Q: The target is the N-terminal phage integrase SAM-like domain-containing protein from Enterococcus cecorum.

Target sequence: MNITNKEKTLFLEMVNNDNTNGSLNVNNFTVNQLIDIWLTIYQEQVKKSTYTCTSGIINRNIRNQLGDFEVNNLTPIIIQQAINHWASLYSYSRYMLIINYLNRMIELGIKLNLIAANPINNVIIPKNKEDIQVGNRIKYYSKKNYKFFLTPLNIQK

Starting minibinder: MKVDIQDGGFGVLFIFVTYDGKTYTFEKYSDQNYFRFVSSDDIDFQDDDDNAELFDSLDDVLDSVR

Co-folded model of the target and the binder:
């Protein structure tokens, strides 16, 4: 996969701006910095509303779990732990969305020579769970809109 | 009422409904038969799948806004 001129330019700008301090290099380049490059490119490709949604998903999930890691230190175990966390919170389709965004960012990291191989290739993706199939069980407005599931003052067991 | 549908990639559609000056955001995943409320100008992003507001159709989404 070839690096684009835009990707190379954004990477060099980030390195040069931080290198006025003389500290940024391939070995200390963080996942947060990789996300910044990816989102800057993405922002030019989509409407502002779409960017806001996607960046929000990335910020709440990928930055929170992985952002402070250096890209070259990402291992399958580190990625697996993040995936397991997301699978404990979200439906299959939602944690797969997050994993797919992460995969795009790691592929950019490979193009920038920040990491040699994609650690996602060595993880185990949790399978679609039956109890996450909300459409088959709850079709209206959410579980909490059914008062029978609350521990209400009048139905408490 | 104004509806804007954008491809978020990876099988998700972002659905933006503008009504009476407010914007409401929903998601639709291609492998699921429901729409999910996400946020509005007055309501922060709703991450919790167990408490998600779900709708069977786009018509139900639009009805929920007005």
């Amino acid at each position: 996969m070839n690096i684009t001129n835009k990707e190379k330019t954004l990477f060099l700008e980030m390195v040069n701006n931080d290198n006025t301090n003389g500290s940024l290099n391939v070995n200390n380049f963080t996942v947060n910095q990789l996300i910044d490059i990816w989102l800057t490119i993405y922002q030019e490709q989509v409407k502002k509303s779409t960017y806001t949604c996607t960046s929000g998903i990335i910020n709440r999930n990928i930055r929170n779990q992985l952002g402070d890691f250096e890209v070259n230190n990402l291992t399958p175990i580190i990625i697996q732990q993040a995936i397991n966390h997301w699978a404990s919170l979200y439906s299959y389709s939602r944690y797969m969305l997050i994993i797919n965004y992460l995969n795009r960012m790691i592929e950019l990291g490979i193009k920038l020579n920040l990491i040699a191989a994609n650690p996602i290739n060595n993880v185990i993706i949790p399978k679609n769970k039956e109890d996450i199939q909300v459409g088959n069980r709850i079709k209206y407005y959410s579980k909490k809109n059914y008062k029978f599931f609350l521990t209400p003052l009048n139905i408490q067991k | 009422m104004k509806v804007d549908i954008q491809d978020g990639g990876f099988g998700v559609l972002f659905i933006f409904v503008t009504y009476d000056g407010k914007t409401y955001t929903f998601e639709k995943y291609s492998d699921q038969n429901y729409f999910r409320f996400v946020s509005s100008d007055d309501i922060d992003f709703q991450d919790d799948d167990d408490n998600a507001e779900l709708f069977d159709s786009l018509d139900d989404v639009l009805d929920s806004v007005r």

All structures and binding outcomes here are computed predictions, not measurements.

Evaluate D7V in the binder: is it predicted to bind better, worse or equally well?

A: Worse, and the starting design remains the current lead. D7, in the first strand, only grazes target T50, yet with valine the model finds no reliable binding arrangement. So faint a contact does not explain the loss.

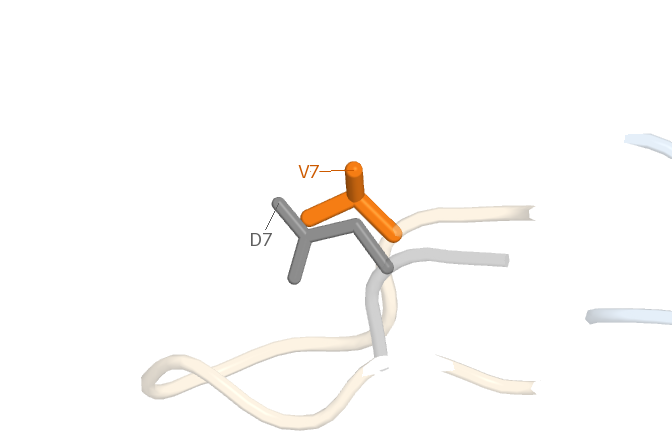
D7V, with no target residue near enough to draw; close-ups show old side chains in gray, new ones in orange and target residues in blue. In every panel, a dashed line is a polar contact in that particular model; the discussion ignores those that don't recur across predictions.

Q: Are Y34F and L54F tolerated together without loss of predicted affinity?

A: No, predicted affinity falls. Loop residue 34 loses its hydroxyl and its packing against target V134, while F54 only brushes the target. The binder shifts, trading D49's salt bridge to target R94 for one from E27. Either mutation could be responsible.

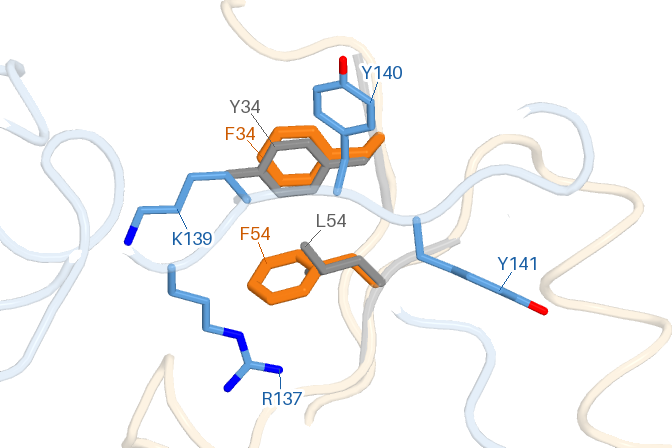
L54F and Y34F with target R137, K139, Y140 and Y141, the old binder overlaid on the new pose.

Q: Does modelled binding survive F55M intact?

A: No, it weakens sharply, leaving no dependable pose. F55 has no lasting target contact to lose, so its ring may instead support the binder's own loop.

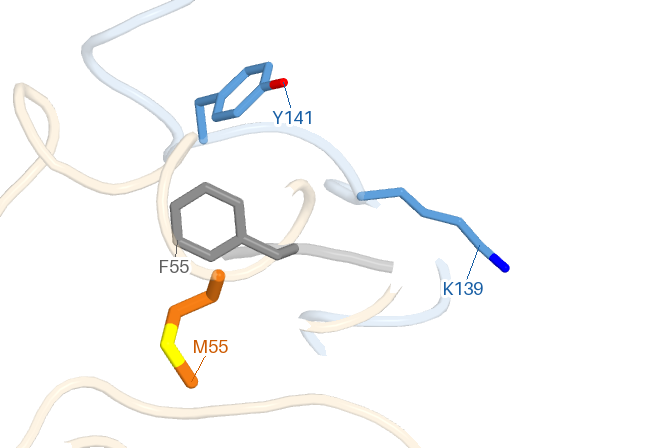
F55M overlaid on the earlier pose, with target K139 and Y141.

Q: Is the F10E/D49T variant worth synthesizing for tighter binding?

A: No, it is predicted to bind far worse and cannot be placed with confidence. F10 lies against target L97, N100, Y101 and R104, a partly greasy patch likely to suit a ring better than a carboxylate. D49 hydrogen-bonds to the backbone of target S91 and pairs with target R94, a salt bridge threonine cannot make.

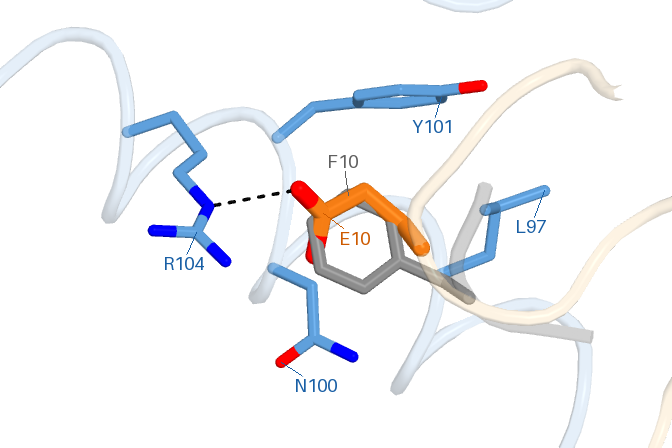
F10E with target L97, N100, Y101 and R104.

Q: Does D44P with F55Y gain or lose predicted affinity against the current lead?

A: It gains, and becomes the current lead. Loop position 44 makes no stable contact before or after, though proline may stiffen the loop. Y55 keeps an aromatic ring and now rests against target Y140, while the shifted binder presses D49 against target R94. This step cannot separate the two mutations.

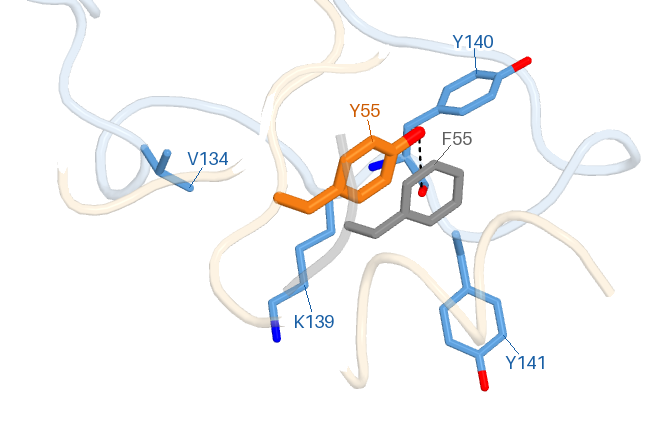
F55Y with target V134, K139, Y140 and Y141.

Q: Evaluate D31A with D60P: better, worse or equivalent in the predictions?

A: About equivalent, so neither is kept. A31 gives up a hydrogen bond to target S93 but removes a negative charge near target D131. Helix position 60 goes from skimming target Y140 to packing against target Y141, Y146 and L150, and E53 pairs with target K139. Gains and losses may cancel.

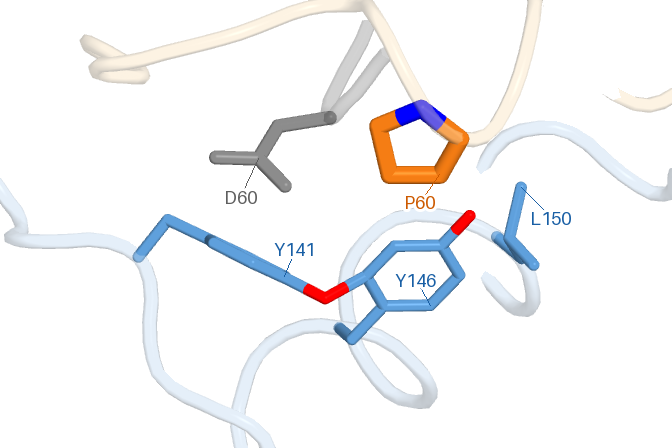
D60P with target Y141, Y146 and L150, the old binder overlaid on the new pose.

Q: Is the combination F14L, I43V and D60E expected to be tolerated?

A: No, predicted affinity drops steeply and no convincing pose remains. F14, in the second strand, covers target T50, C53 and I57, and the smaller leucine may fill that helical surface poorly. I43 and D60 have little or no target contact, though their mutations could also contribute.

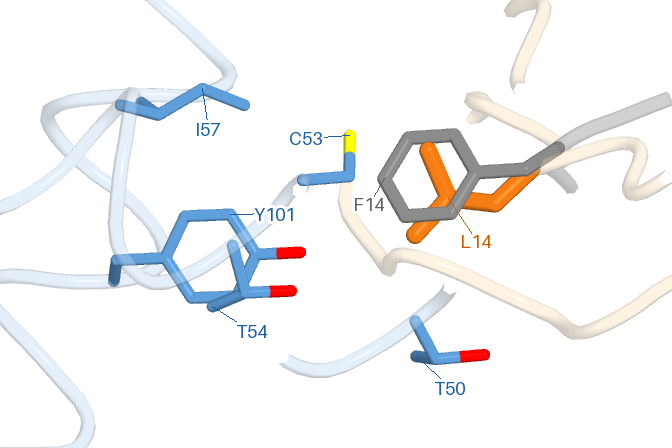
F14L with target T50, C53, T54, I57 and Y101.

Q: Does predicted binding survive L54I intact?

A: No, it weakens. Loop residue 54 goes from a glancing contact to packing against target R137, and Y34 gains a hydrogen bond there. But the binder moves, costing D47 its backbone hydrogen bond to target R94 and D49 its packing on that arginine. Those contacts may be worth more than the new ones.

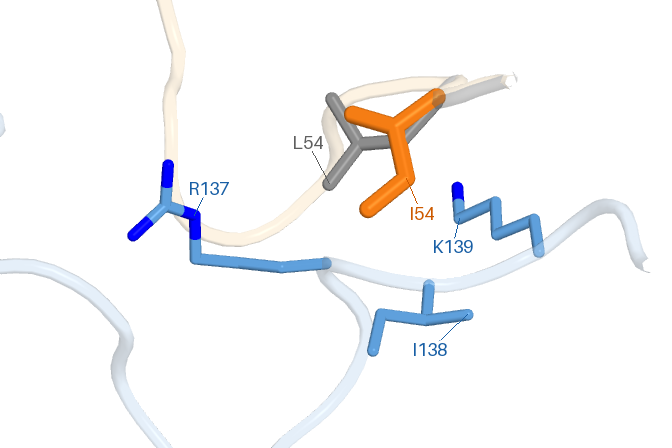
L54I with target R137, I138 and K139, the old binder overlaid on the new pose.

Q: Would F10L with L54A be worth making?

A: No, it is expected to bind far worse, with no trustworthy pose. Leucine keeps position 10 hydrophobic but lacks the broad, flat face that lies on target L97, N100, Y101 and R104. Trimming L54, which scarcely meets the target, may also disturb the binder itself.

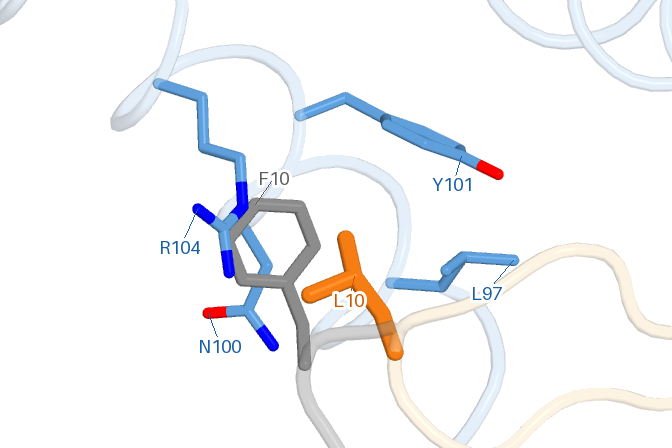
F10L with target L97, N100, Y101 and R104.

Q: Does F37Q with V65M gain or lose affinity in the model?

A: It loses. Neither position, in the fourth strand and the helix respectively, holds a target contact before or after. The binder nevertheless shifts, and D49 loses its salt bridge and packing with target R94, suggesting an indirect effect through the fold.

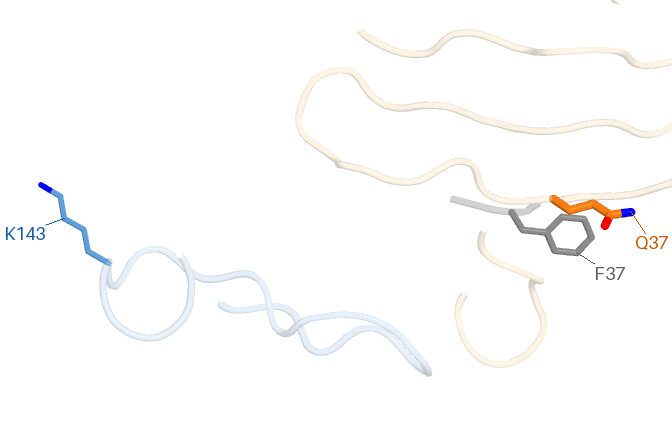
F37Q with target K143.

Q: Evaluate D4R, Q6N and D60E together: what is the prediction?

A: A far worse binder. In the first strand, D4's salt bridge with target K47 gives way to two neighbouring positive charges, probably a penalty. N6 no longer packs against that lysine, and E60 has no persistent contact. New hydrogen bonds, from R4 to target S49 and from N6 to target S49 and T50, apparently do not compensate.

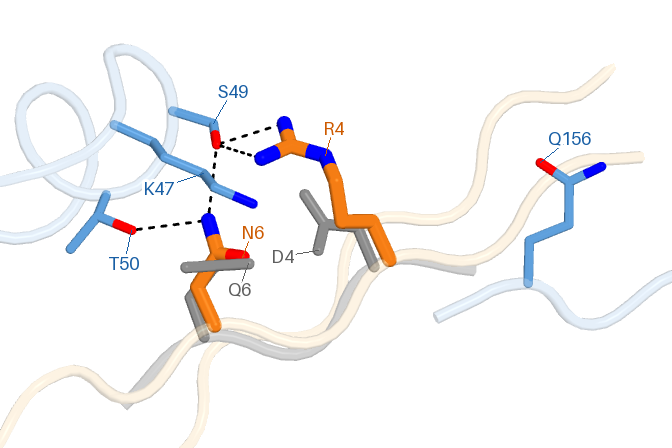
Q6N and D4R with target K47, S49, T50 and Q156.

Q: Are F10T and S64V tolerated, going by the predictions?

A: No, the predicted loss is large. T10 still meets target N100, Y101 and R104 and adds a backbone hydrogen bond to N100, but misses target L97. Helix position 64 moves from target Y141 to L150. Around target R94, Y29's packing and D47's backbone hydrogen bond disappear, while E27 and F45 gain contacts. The smaller side chain at 10 is a plausible cause.

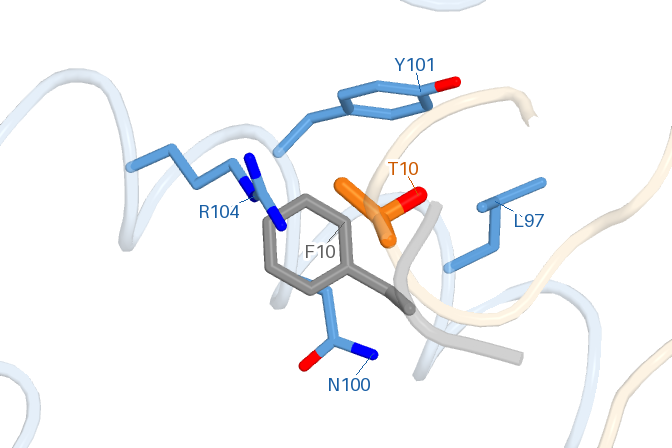
F10T with target L97, N100, Y101 and R104.

Q: Does computed binding survive Q6E intact?

A: Yes, and it improves greatly, making this the current lead. E6 still packs against target K47 and adds hydrogen bonds to target S49 and T50, including the T50 backbone. The binder shifts and D4's salt bridge to target K47 is lost, yet this lone mutation wins. N6 also reached these two residues, so glutamate's length and negative charge beside the lysine may be what matters.

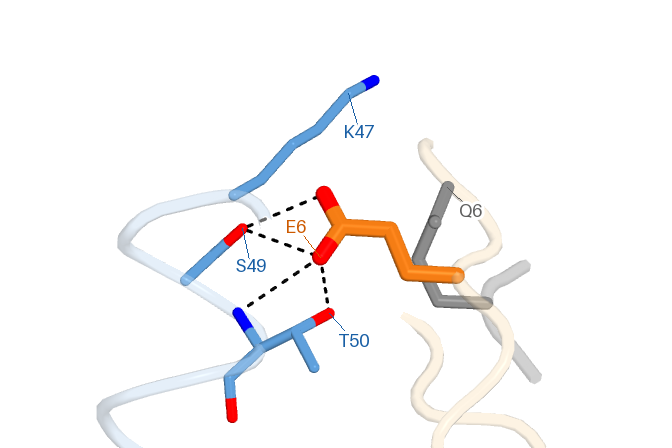
Q6E with target K47, S49 and T50.

Q: Is a variant with V12L, D49E and L54I worth synthesizing?

A: Likely yes: it is predicted to bind better, and becomes the current lead. L12 keeps the second strand's contact with target L97 using a larger side chain. The longer E49 retains the salt bridge to target R94, hydrogen-bonds to target S91 and now packs against it and Y90. D47 gains a hydrogen bond to target Y90 but loses its salt bridge to target R60. I54 makes no lasting contact and hurt on its own earlier, so the other two are likelier contributors, though neither is isolated.

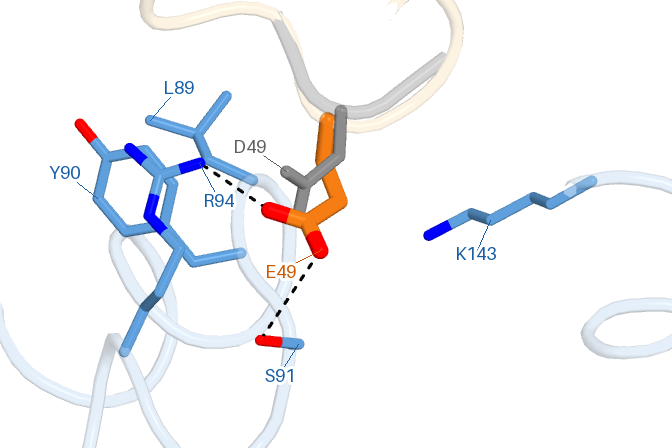
D49E with target L89, Y90, S91, R94 and K143, the old binder overlaid on the new pose.

Q: Does F10W with I54R gain or lose predicted affinity?

A: It loses heavily. W10 meets the same target residues as F10, and R54 only brushes target Y141. In the shifted pose, F14 leaves target I57 and Q32 stops packing on target S93, although E27 and D47 gain salt bridges. The bulkier ring may displace the binder, but the arginine could share the blame.

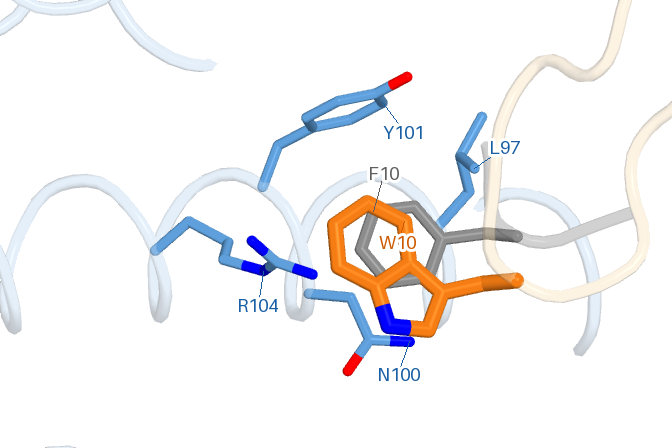
F10W with target L97, N100, Y101 and R104.

Q: Evaluate L12F, Q32A and D47M together: better, worse or equivalent?

A: Far worse, by prediction. F12 still touches target L97, but A32 loses the hydrogen bond to target S91 and the packing on S93. M47 lies against target R60, Y90 and R94 without aspartate's hydrogen bonds or salt bridge, and F14 slips off target I57. Hydrophobic contact seems a poor substitute for this polar network.

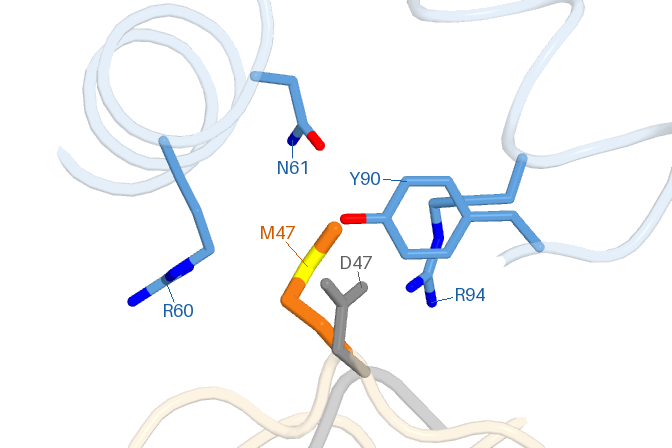
D47M with target R60, N61, Y90 and R94, the old binder overlaid on the new pose.

Q: Are D50F and N51D tolerated without loss of modelled affinity?

A: Yes, it is about unchanged, and the current lead stays. Neither loop position had a stable contact. F50 now packs against target Y90, Q133 and R137, and D51 grazes R137. Meanwhile D47 stops packing on target Y90 and R36 on target R94, which may offset the gain.

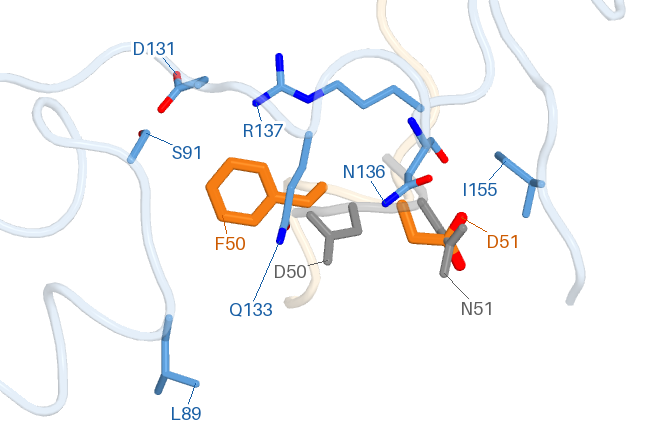
D50F and N51D with target L89, S91, D131, Q133, N136, R137 and I155, the old binder overlaid on the new pose.

Q: Does predicted binding survive N33Y with F37H intact?

A: No, it weakens greatly. Neither position holds the target before or after, but the binder moves. Q32 loses target S91 and S93, and D47 loses its hydrogen bond to target Y90 while regaining target R60. Both variants that replace F37 fare worse, hinting at a structural role.

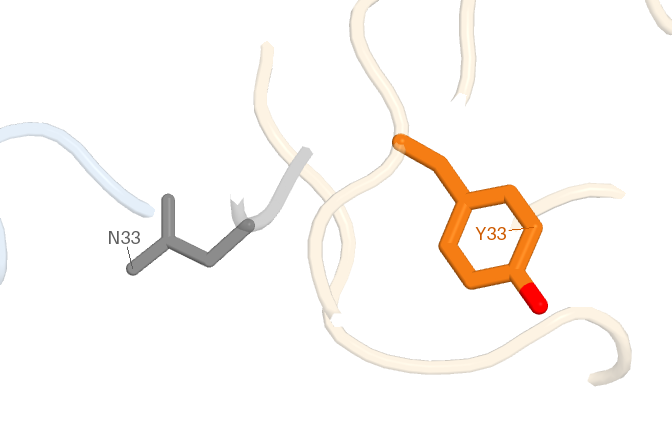
N33Y, with the old binder overlaid on the new pose and no target residue near enough to draw.

Q: Which design is best overall?

A: The one carrying Q6E, V12L, D44P, D49E, L54I and F55Y. It is predicted to bind far better than the start, with a confidently modelled interface.

Final sequence: MKVDIEDGGFGLLFIFVTYDGKTYTFEKYSDQNYFRFVSSDDIPFQDDEDNAEIYDSLDDVLDSVR

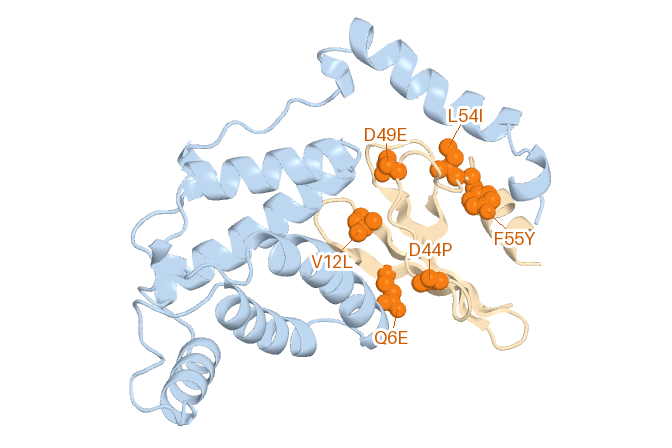
The final complex, with the target pale blue, the binder pale orange and side chains that differ from the start as orange spheres.

Q: What does this target want from a binder?

A: The predictions favor a hydrophobic centre with acidic and polar edges. In the centre, binder F10, L12, F14, F16 and Y29 cover the target helices around C53, I57, L97 and Y101. Phenylalanine looks safest at 10 and 14, though every replacement came with other mutations.

At one edge, the clearest single gain is glutamate at binder position 6, against target K47, S49 and T50. At the other, the predictions favor acidic side chains at binder 47 and 49 for target R94, with these and Q32 hydrogen-bonding to target Y90 and S91. Binder 55, which ends up hydrogen-bonded to target K157, appears to need an aromatic ring.

They disfavor a positive charge facing target K47, removing the acids around target R94, and casual changes to binder residues such as D7 and F37, which seem to matter despite little or no target contact.